Computed Effects of Substitutions in a 78-Residue Minibinder Against a Bacterial DUF3859 Domain-Containing Protein

The most distinctive residue of the target site was a loop tryptophan, followed directly by an alanine and a proline. The target was a DUF3859 domain-containing protein from bacteria, and the binder was a small helical protein. No effect described here has been tested in the laboratory; structures and outcomes alike are model predictions.

Target sequence: MAKKKPDVSMHSHGLYDGWDRESKDLPNLVKITTEIETALDVEFGYILRIRNARNSKITFRIEHPPFKGPGGGIAPPFVGELYVKTNDFRFFLGDTIWAPVEDKRGEWRLITWLDGEKVADKTLTMV

Starting binder sequence: MDIREEFKKYFESSEDLSMSLLNKFWNYFIRGLNVKELKEFEEFLEELYEEFGDRHGSVFEQILFRLKVYIESKEKEQ

The two are predicted to dock like this:
Amino acid sequence: MAKKKPDVSMHSHGLYDGWDRESKDLPNLVKITTEIETALDVEFGYILRIRNARNSKITFRIEHPPFKGPGGGIAPPFVGELYVKTNDFRFFLGDTIWAPVEDKRGEWRLITWLDGEKVADKTLTMV
Amino acid sequence: MDIREEFKKYFESSEDLSMSLLNKFWNYFIRGLNVKELKEFEEFLEELYEEFGDRHGSVFEQILFRLKVYIESKEKEQ
């Protein structure tokens, strides 16, 4: 019996605000855009819909403006991994602007791989 | 439910730490805490970093760093 092929689509991208009280796993889309005003507590990113890929491995990378990290130098890219939990899975990748605000301005490149295959590569500009 | 135990559970799992989880905790839990609670949570995370920091690399260091900066910001608002 043939397995259904994994399918990944970008459900939304841009500006998000708050989290649905009934669904604590995803933020609410406010506006589809690639340019977002840089202000405290602004949340941005994308949501991928990942189908037919339960137990596949997600890896991700966020390349960000050169703000300071814990050691006082430039913070490294944000990386991580997780596994797809269901055969109709939604995954948010993004961040929320924190103080100081001005060093977060610029390009944020959000990259997602599924089992080593790049399935999203989106740049959002914090203006 | 004890928010510290729930948070520890997420950090103990190498399979569940993600930006989605970070944003969930930040926007649902962390932003609702007062300065005293934030400082107590910071001490708790520092203990977790000693135990689990090598598993979660830059994500864990980023979470702890952001919390320190956030506390400073909240103190200035008082």

In the target, that tryptophan is W98, next to A99 and P100. A second exposed tryptophan, W19, lies in another loop. Around them are acidic residues (D17, D41, E43, D95) and, on the strands, aromatic ones (F60, F78, F92). The site therefore offers both greasy surface and negative charge. The starting binder had no reliably modelled placement on it, so early variants could be compared with it by outcome but not by contacts. Each variant was built on the incumbent, the best design up to that point.

Variant 1. Incorporating M19→L and K24→E, both in binder helix 2, was predicted to reduce affinity. Neither design gave a trustworthy pose, so no contact accounts for the result. K24→E reversed a charge, which may have suited an acid-rich site poorly, but the effect of M19→L could not be separated from it. The starting design remained the incumbent.

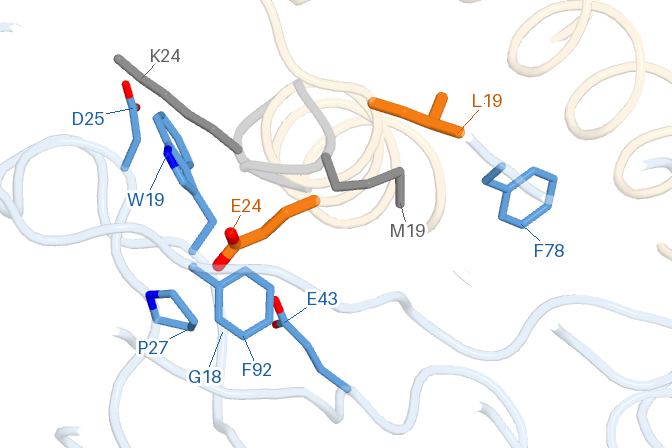
Close-up of M19→L and K24→E near target residues W19, E43, F78 and F92, with the old side chain in gray, the new one in orange and the target's residues in blue. Each close-up shows one of several predicted models, with close polar atoms joined by dashes; a bond that most other predictions lack is treated as absent in the text.

Variant 2. Predicted affinity for the target after L22→P (helix 2) and Q62→A (helix 4): reduced. Again no dependable interface was modelled. Proline fits poorly inside a helix, so L22→P may have disturbed the binder itself, while Q62→A removed a polar side chain. The pair was not carried forward.

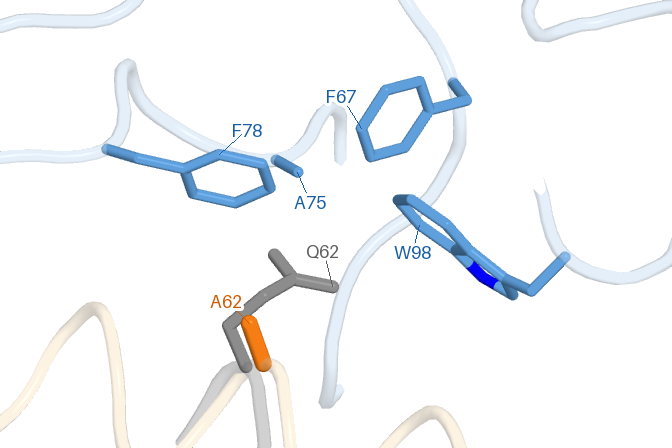
Close-up of Q62→A with target residues F67, A75, F78 and W98.

Variant 3. Within the binder, the S14→Y (loop) and R66→E (helix 4) changes decreased its predicted affinity for the target. The contacts were unresolved before and after. R66→E replaced a positive charge with a negative one, a plausible handicap beside acidic target residues, though S14→Y may have contributed. The incumbent stayed as it was.

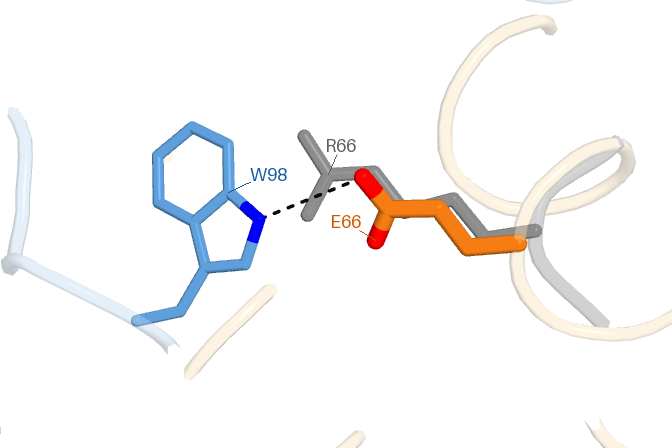
Close-up of R66→E near target residue W98, with the old binder laid onto the new pose.

Variant 4. The variant with N27→Y (helix 2) and R31→K (loop) showed essentially unchanged predicted binding. Here a pose did emerge: binder Y27 lay against target G18, W19, E43 and T96 and its side chain hydrogen-bonded to the backbone of D41, while K31 rested on D41. R31→K kept the positive charge, which may be why it was tolerated. With no gain, the starting design was retained.

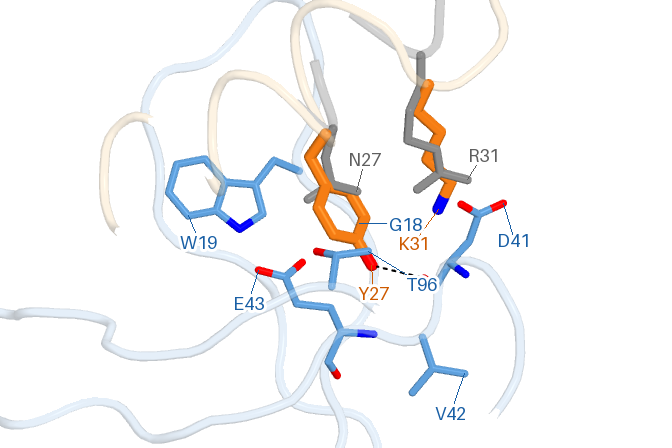
Close-up of N27→Y and R31→K with target residues W19, D41, E43 and T96.

Variant 5. Incorporating S20→K (helix 2) and F65→W (helix 4) was predicted to leave affinity about the same. No contacts could be assigned to either position. F65→W exchanged one large aromatic side chain for another, a conservative step that may explain the small effect. The incumbent did not change.

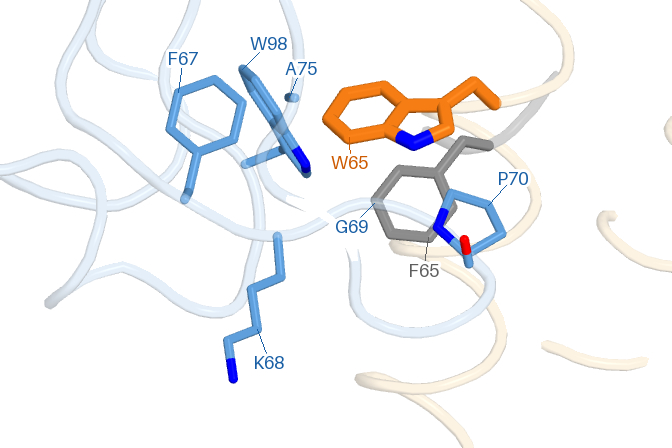
Close-up of F65→W with target residues K68, G69, P70 and W98.

Variant 6. Predicted affinity for the target after S20→N (helix 2) and R66→K (helix 4): reduced. Lysine preserved the positive charge at position 66, so loss of charge cannot be the reason. Without a reliable pose, the result stayed unexplained and could not be assigned to either substitution. The starting design was kept.

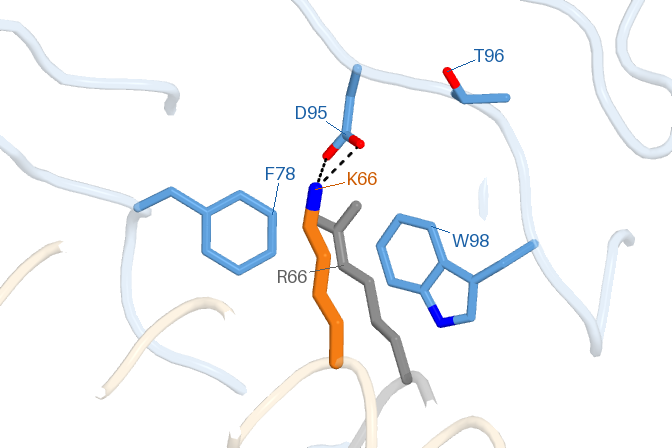
Close-up of R66→K with target residues F78, D95, T96 and W98.

Variant 7. Within the binder, the M19→V (helix 2) and R66→V (helix 4) changes decreased its predicted affinity for the target. The interface was unresolved in both designs. Valine at position 66 is uncharged and could not pair with an acidic target residue, a possible reason for the drop, but M19→V was never tested apart from it. The pair was set aside.

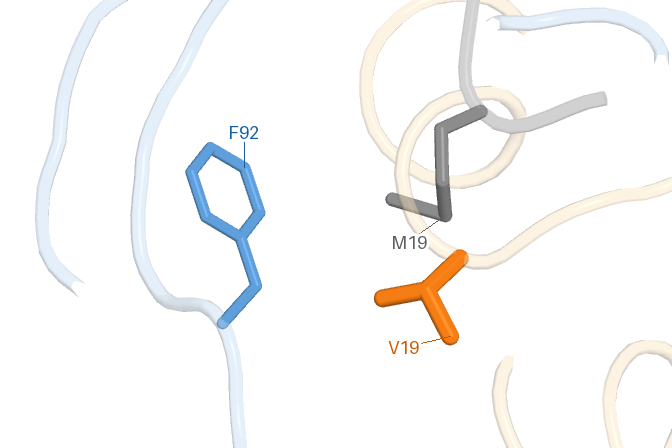
Close-up of M19→V near target residue F92, with the old binder laid onto the new pose.

Variant 8. The variant with N23→Q (helix 2) and R31→K (loop) showed roughly unchanged predicted binding. Binder Q23 was placed against target W19, F92 and D95, and K31 formed a salt bridge with D41. As in variant 4, lysine at position 31 kept the charge and was tolerated. The starting design was still the incumbent.

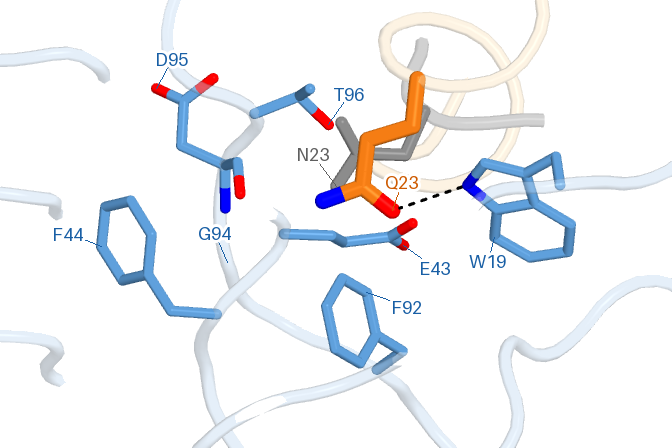
Close-up of N23→Q with target residues W19, E43, F92, D95 and T96.

Variant 9. Incorporating Y28→L (helix 2) and V69→Q (helix 4) was predicted to boost affinity by a large margin. Binder L28 sat against target W19 and R21, with a hydrogen bond from its own backbone to R21. Q69 hydrogen-bonded to W98 and lay against A99 and P100. Glutamine offers a polar group that valine lacks, which may have helped beside W98, but the two substitutions were not tested separately. This design became the incumbent.

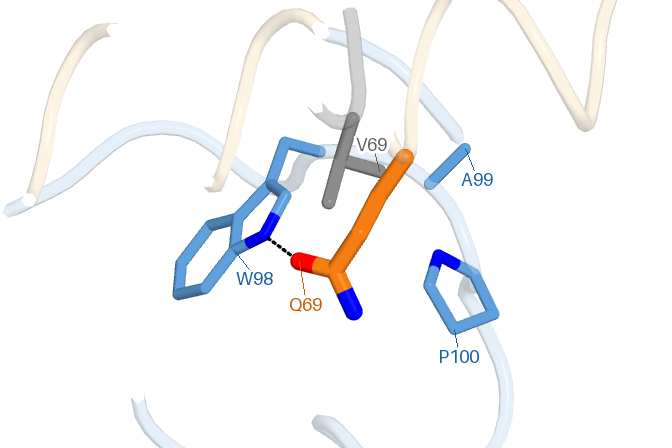
Close-up of V69→Q with target residues W98, A99 and P100.

Variant 10. Predicted affinity for the target after N27→Y (helix 2), V59→L and R66→K (both helix 4): about unchanged. In the incumbent, binder N27 touched target W19 and hydrogen-bonded to T96; Y27 gave up that bond but reached G18, W19 and T96. L59 gained contact with F60, and K66 kept the salt bridge to D95 and the packing on W98. The binder also shifted on the target, so gains and losses may have offset each other. The incumbent was retained.

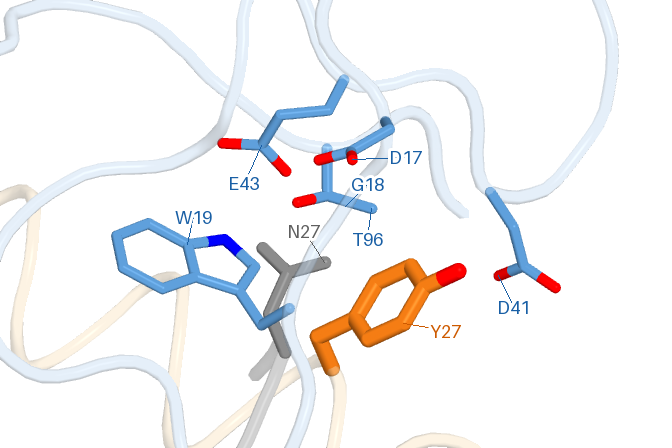
Close-up of N27→Y with target residues D17, G18, W19, E43 and T96.

Variant 11. Within the binder, the N27→Y (helix 2) and V59→L (helix 4) changes strongly decreased its predicted affinity for the target. Y27 hydrogen-bonded to target D17 and to the backbone of G18 but lost the bond to T96. L59 made no steady contact. Elsewhere, binder S20 left F60 and N23 lost its hydrogen bond to E43. Losing polar contacts may have contributed, yet the contacts do not explain why adding R66→K in variant 10 came out so much better. The incumbent stood.

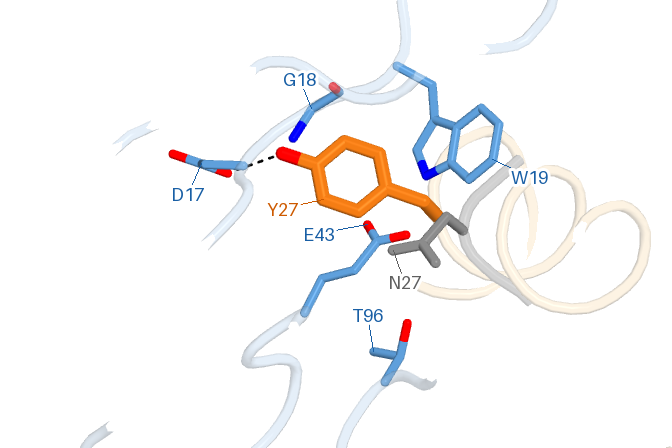
Close-up of N27→Y with target residues D17, G18, W19, E43 and T96.

Variant 12. The variant with S18→D (loop), V59→L and L67→I (both helix 4) showed far better predicted binding. Binder S18 had rested on target F60; D18 instead hydrogen-bonded through its side chain to the backbone of E81. Positions 59 and 67 made no steady contact before or after. Binder Q62 gained F78, and Y70 exchanged a hydrogen bond to D41 for packing on A99. The new polar contact at position 18 is one possible reason, but the three substitutions were not separated. All three were carried forward in the new incumbent.

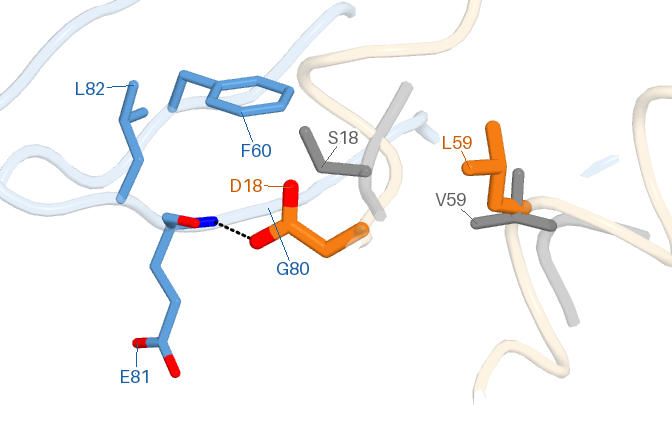
Close-up of S18→D and V59→L with target residues F60, G80, E81 and L82.

Variant 13. Incorporating W26→F and N27→A, neighbors in helix 2, was predicted to reduce affinity severely. Binder F26 still covered target T96 and W98, as W26 had. A27 kept its contact with W19 but lost the hydrogen bond to T96, which alanine's nonpolar side chain cannot make. Salt bridges from binder E6 to K24 and from R31 to D17 also disappeared. The loss of polar contacts probably mattered, though the smaller ring at position 26 may have added to it. The incumbent was unchanged.

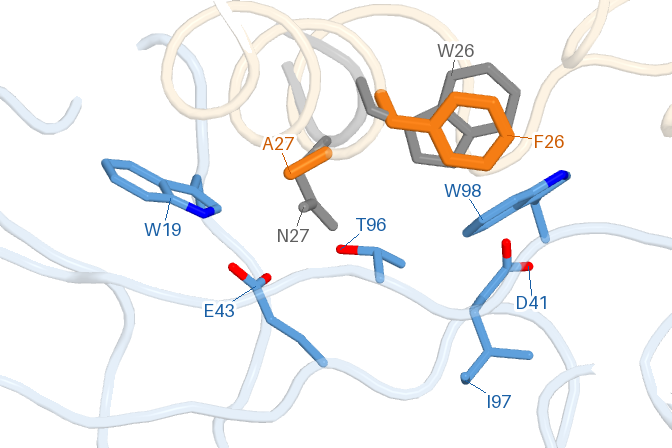
Close-up of W26→F and N27→A with target residues W19, E43, T96 and W98.

Variant 14. Predicted affinity for the target after N23→F (helix 2), R66→Y and Y70→F (both helix 4): greatly reduced. In the incumbent, binder N23 hydrogen-bonded to target E43 and T96, R66 formed a salt bridge with D95 and packed on W98, and Y70 lay against L40 and A99. The variant had no reliable placement. Replacing an amide and a positive charge with aromatic rings may have removed key polar partners, but the three effects were not isolated. The incumbent was kept.

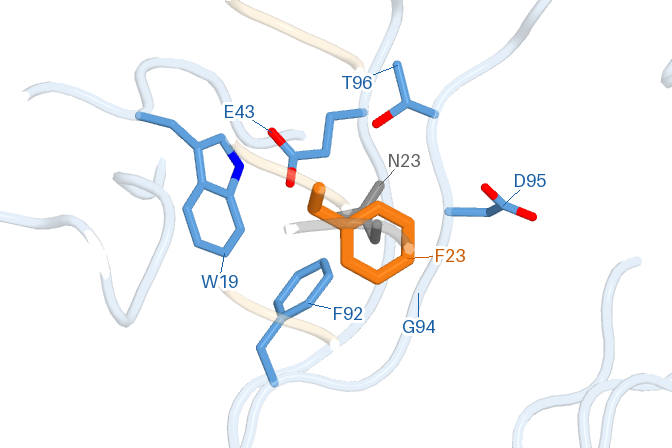
Close-up of N23→F with target residues E43, F92, D95 and T96, with the variant laid onto the earlier design's pose.

Variant 15. Within the binder, the R31→Q (loop) and S73→T (helix 4) changes greatly decreased its predicted affinity for the target. R31 had formed a salt bridge with target D17 and packed on D41; Q31 hydrogen-bonded to D41 but, being neutral, could not replace the salt bridge. That is a likely reason, since lysine had been tolerated here. T73 kept the contact with A99, while the distant bridge between binder E6 and target K24 was lost. Neither substitution was retained.

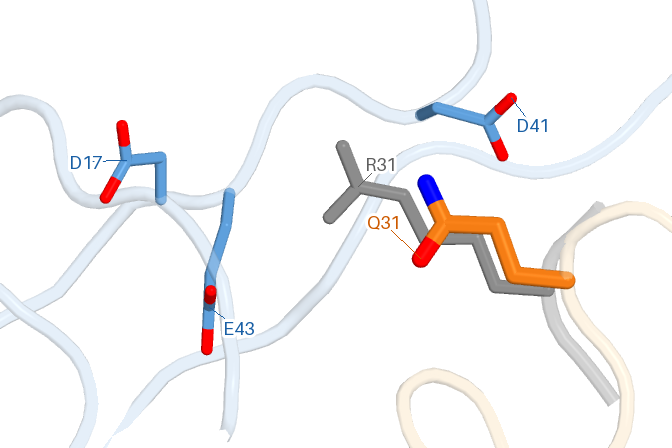
Close-up of R31→Q with target residues D17, D41 and E43.

Variant 16. The variant with Y70→Q and S73→A, both in helix 4, showed better predicted binding. Binder Y70 had packed on target L40 and A99; Q70 gave up L40 but hydrogen-bonded through its side chain to the backbone of A99. A73 touched P100 as well as A99. A small nonpolar residue may suit that surface, and the amide added a polar contact, though the shares are unknown. The D18 hydrogen bond to E81 was no longer seen. Both substitutions entered the new incumbent.

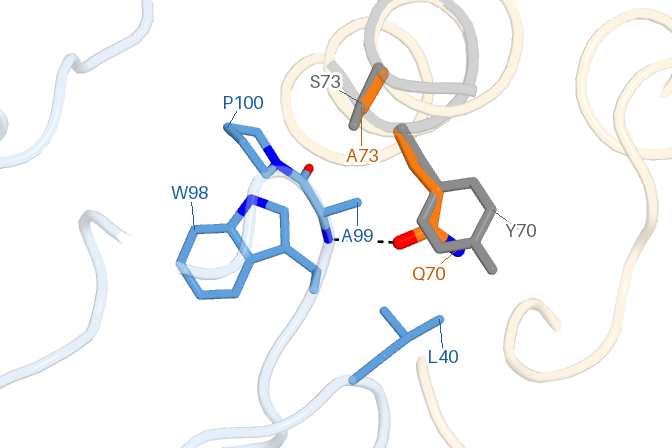
Close-up of Y70→Q and S73→A with target residues L40, W98, A99 and P100.

Variant 17. Incorporating M19→P and N23→L, both in helix 2, was predicted to reduce affinity sharply. Binder M19 had made only marginal contact with target F60, F78 and V79, whereas P19 packed on F60, F78, F91 and L93. L23 still lay against F92, D95 and T96 but lost every hydrogen bond made by N23, as a nonpolar side chain must. The pose also moved, and binder E6 lost its salt bridge to K24. Extra greasy contact evidently did not compensate in the model. The incumbent remained.

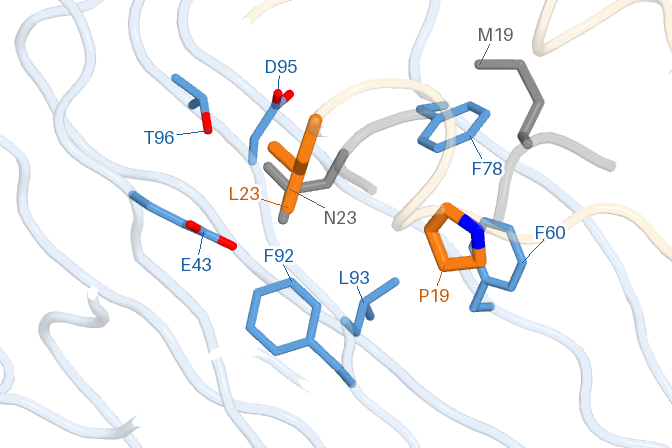
Close-up of M19→P and N23→L with target residues E43, F60, F78, F92 and T96.

Variant 18. Predicted affinity for the target after D16→N (loop) and N27→Y (helix 2): greatly reduced. Binder N16 made only slight contact with target E81, where D16 had made none that lasted. Y27 packed on G18 and W19 but again lost the hydrogen bond to T96. The E6 salt bridge to K24, S20's contact with F60 and N23's bond to E43 also vanished. The larger tyrosine may have disturbed its surroundings, but D16→N was not ruled out. The pair was dropped.

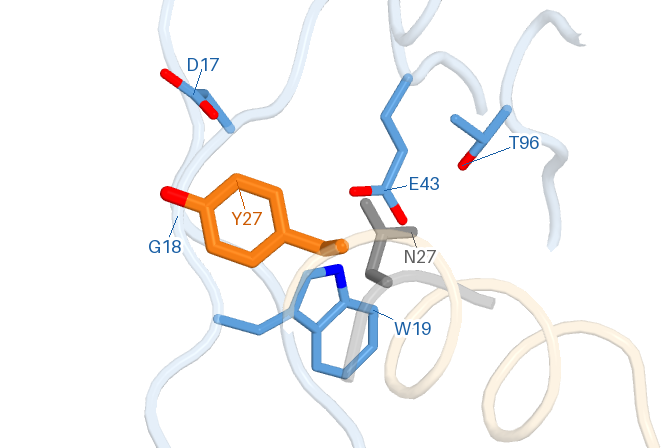
Close-up of N27→Y with target residues D17, G18, W19, E43 and T96.

Variant 19. Within the binder, the E6→D (helix 1) and N23→Q (helix 2) changes greatly decreased its predicted affinity for the target. E6 had formed a salt bridge with target K24; D6, with the same charge on a shorter side chain, made no steady contact, perhaps for lack of reach. Q23 kept hydrogen bonds to T96 and gained one to D95, but lost E43. Binder Q70 and A73 also lost their packing on A99. The substitutions were not separated, and the incumbent held.

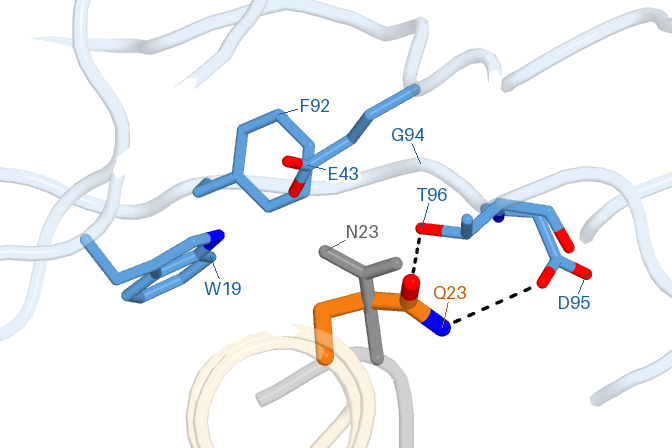
Close-up of N23→Q with target residues W19, E43, F92, D95 and T96.

The best design overall was therefore the one from variant 16, predicted to bind far better than the starting design and modelled with a confident interface.

Final binder sequence: MDIREEFKKYFESSEDLDMSLLNKFWNLFIRGLNVKELKEFEEFLEELYEEFGDRHGSLFEQILFRIKQQIEAKEKEQ

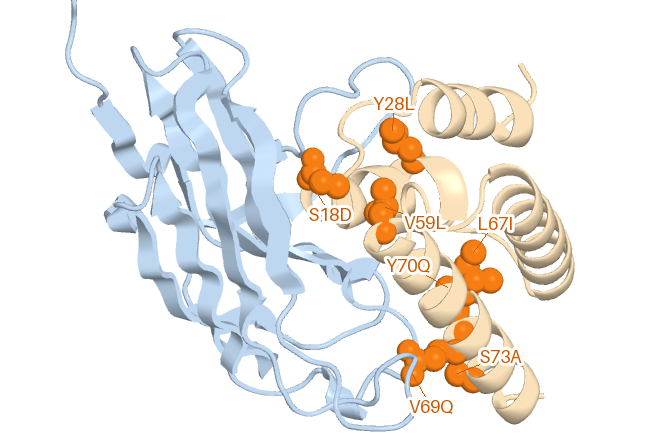
The whole final complex, with the target in pale blue, the binder in pale orange and the side chains that differ from the start as orange spheres.

What this target wants from a binder

The predictions favored a helical surface that combined nonpolar packing with well-placed polar and charged groups. In helix 2, W26 covered target T96 and W98, L28 packed on W19, and N23 and N27 hydrogen-bonded to T96, with N23 also reaching E43. Compact amides appeared to suit positions 23 and 27: none of the replacements tried there improved predicted binding, and several accompanied large losses, always alongside other substitutions.

Positive charge was favored opposite the target's acids. Binder R31 paired with D17, and lysine was tolerated there in early designs, while neutral glutamine accompanied a large loss. R66 paired with D95; lysine could keep that bridge but gave mixed outcomes, and no replacement brought a gain. On the other side, glutamate at position 6 matched target K24, and the shorter aspartate did not maintain the contact.

Along helix 4, the model favored glutamine at positions 69 and 70 and alanine at 73, beside W98, A99 and P100. F65 packed on K68, G69 and P70. The benefits of L28, D18, L59 and I67 remain tied to the substitutions made with them.

The predictions advised against reversing charge at positions 24 and 66, placing proline within helix 2, or trading the hydrogen bonds of N23 and N27 for bulk or greasiness. More contact alone was not a dependable sign of better predicted binding.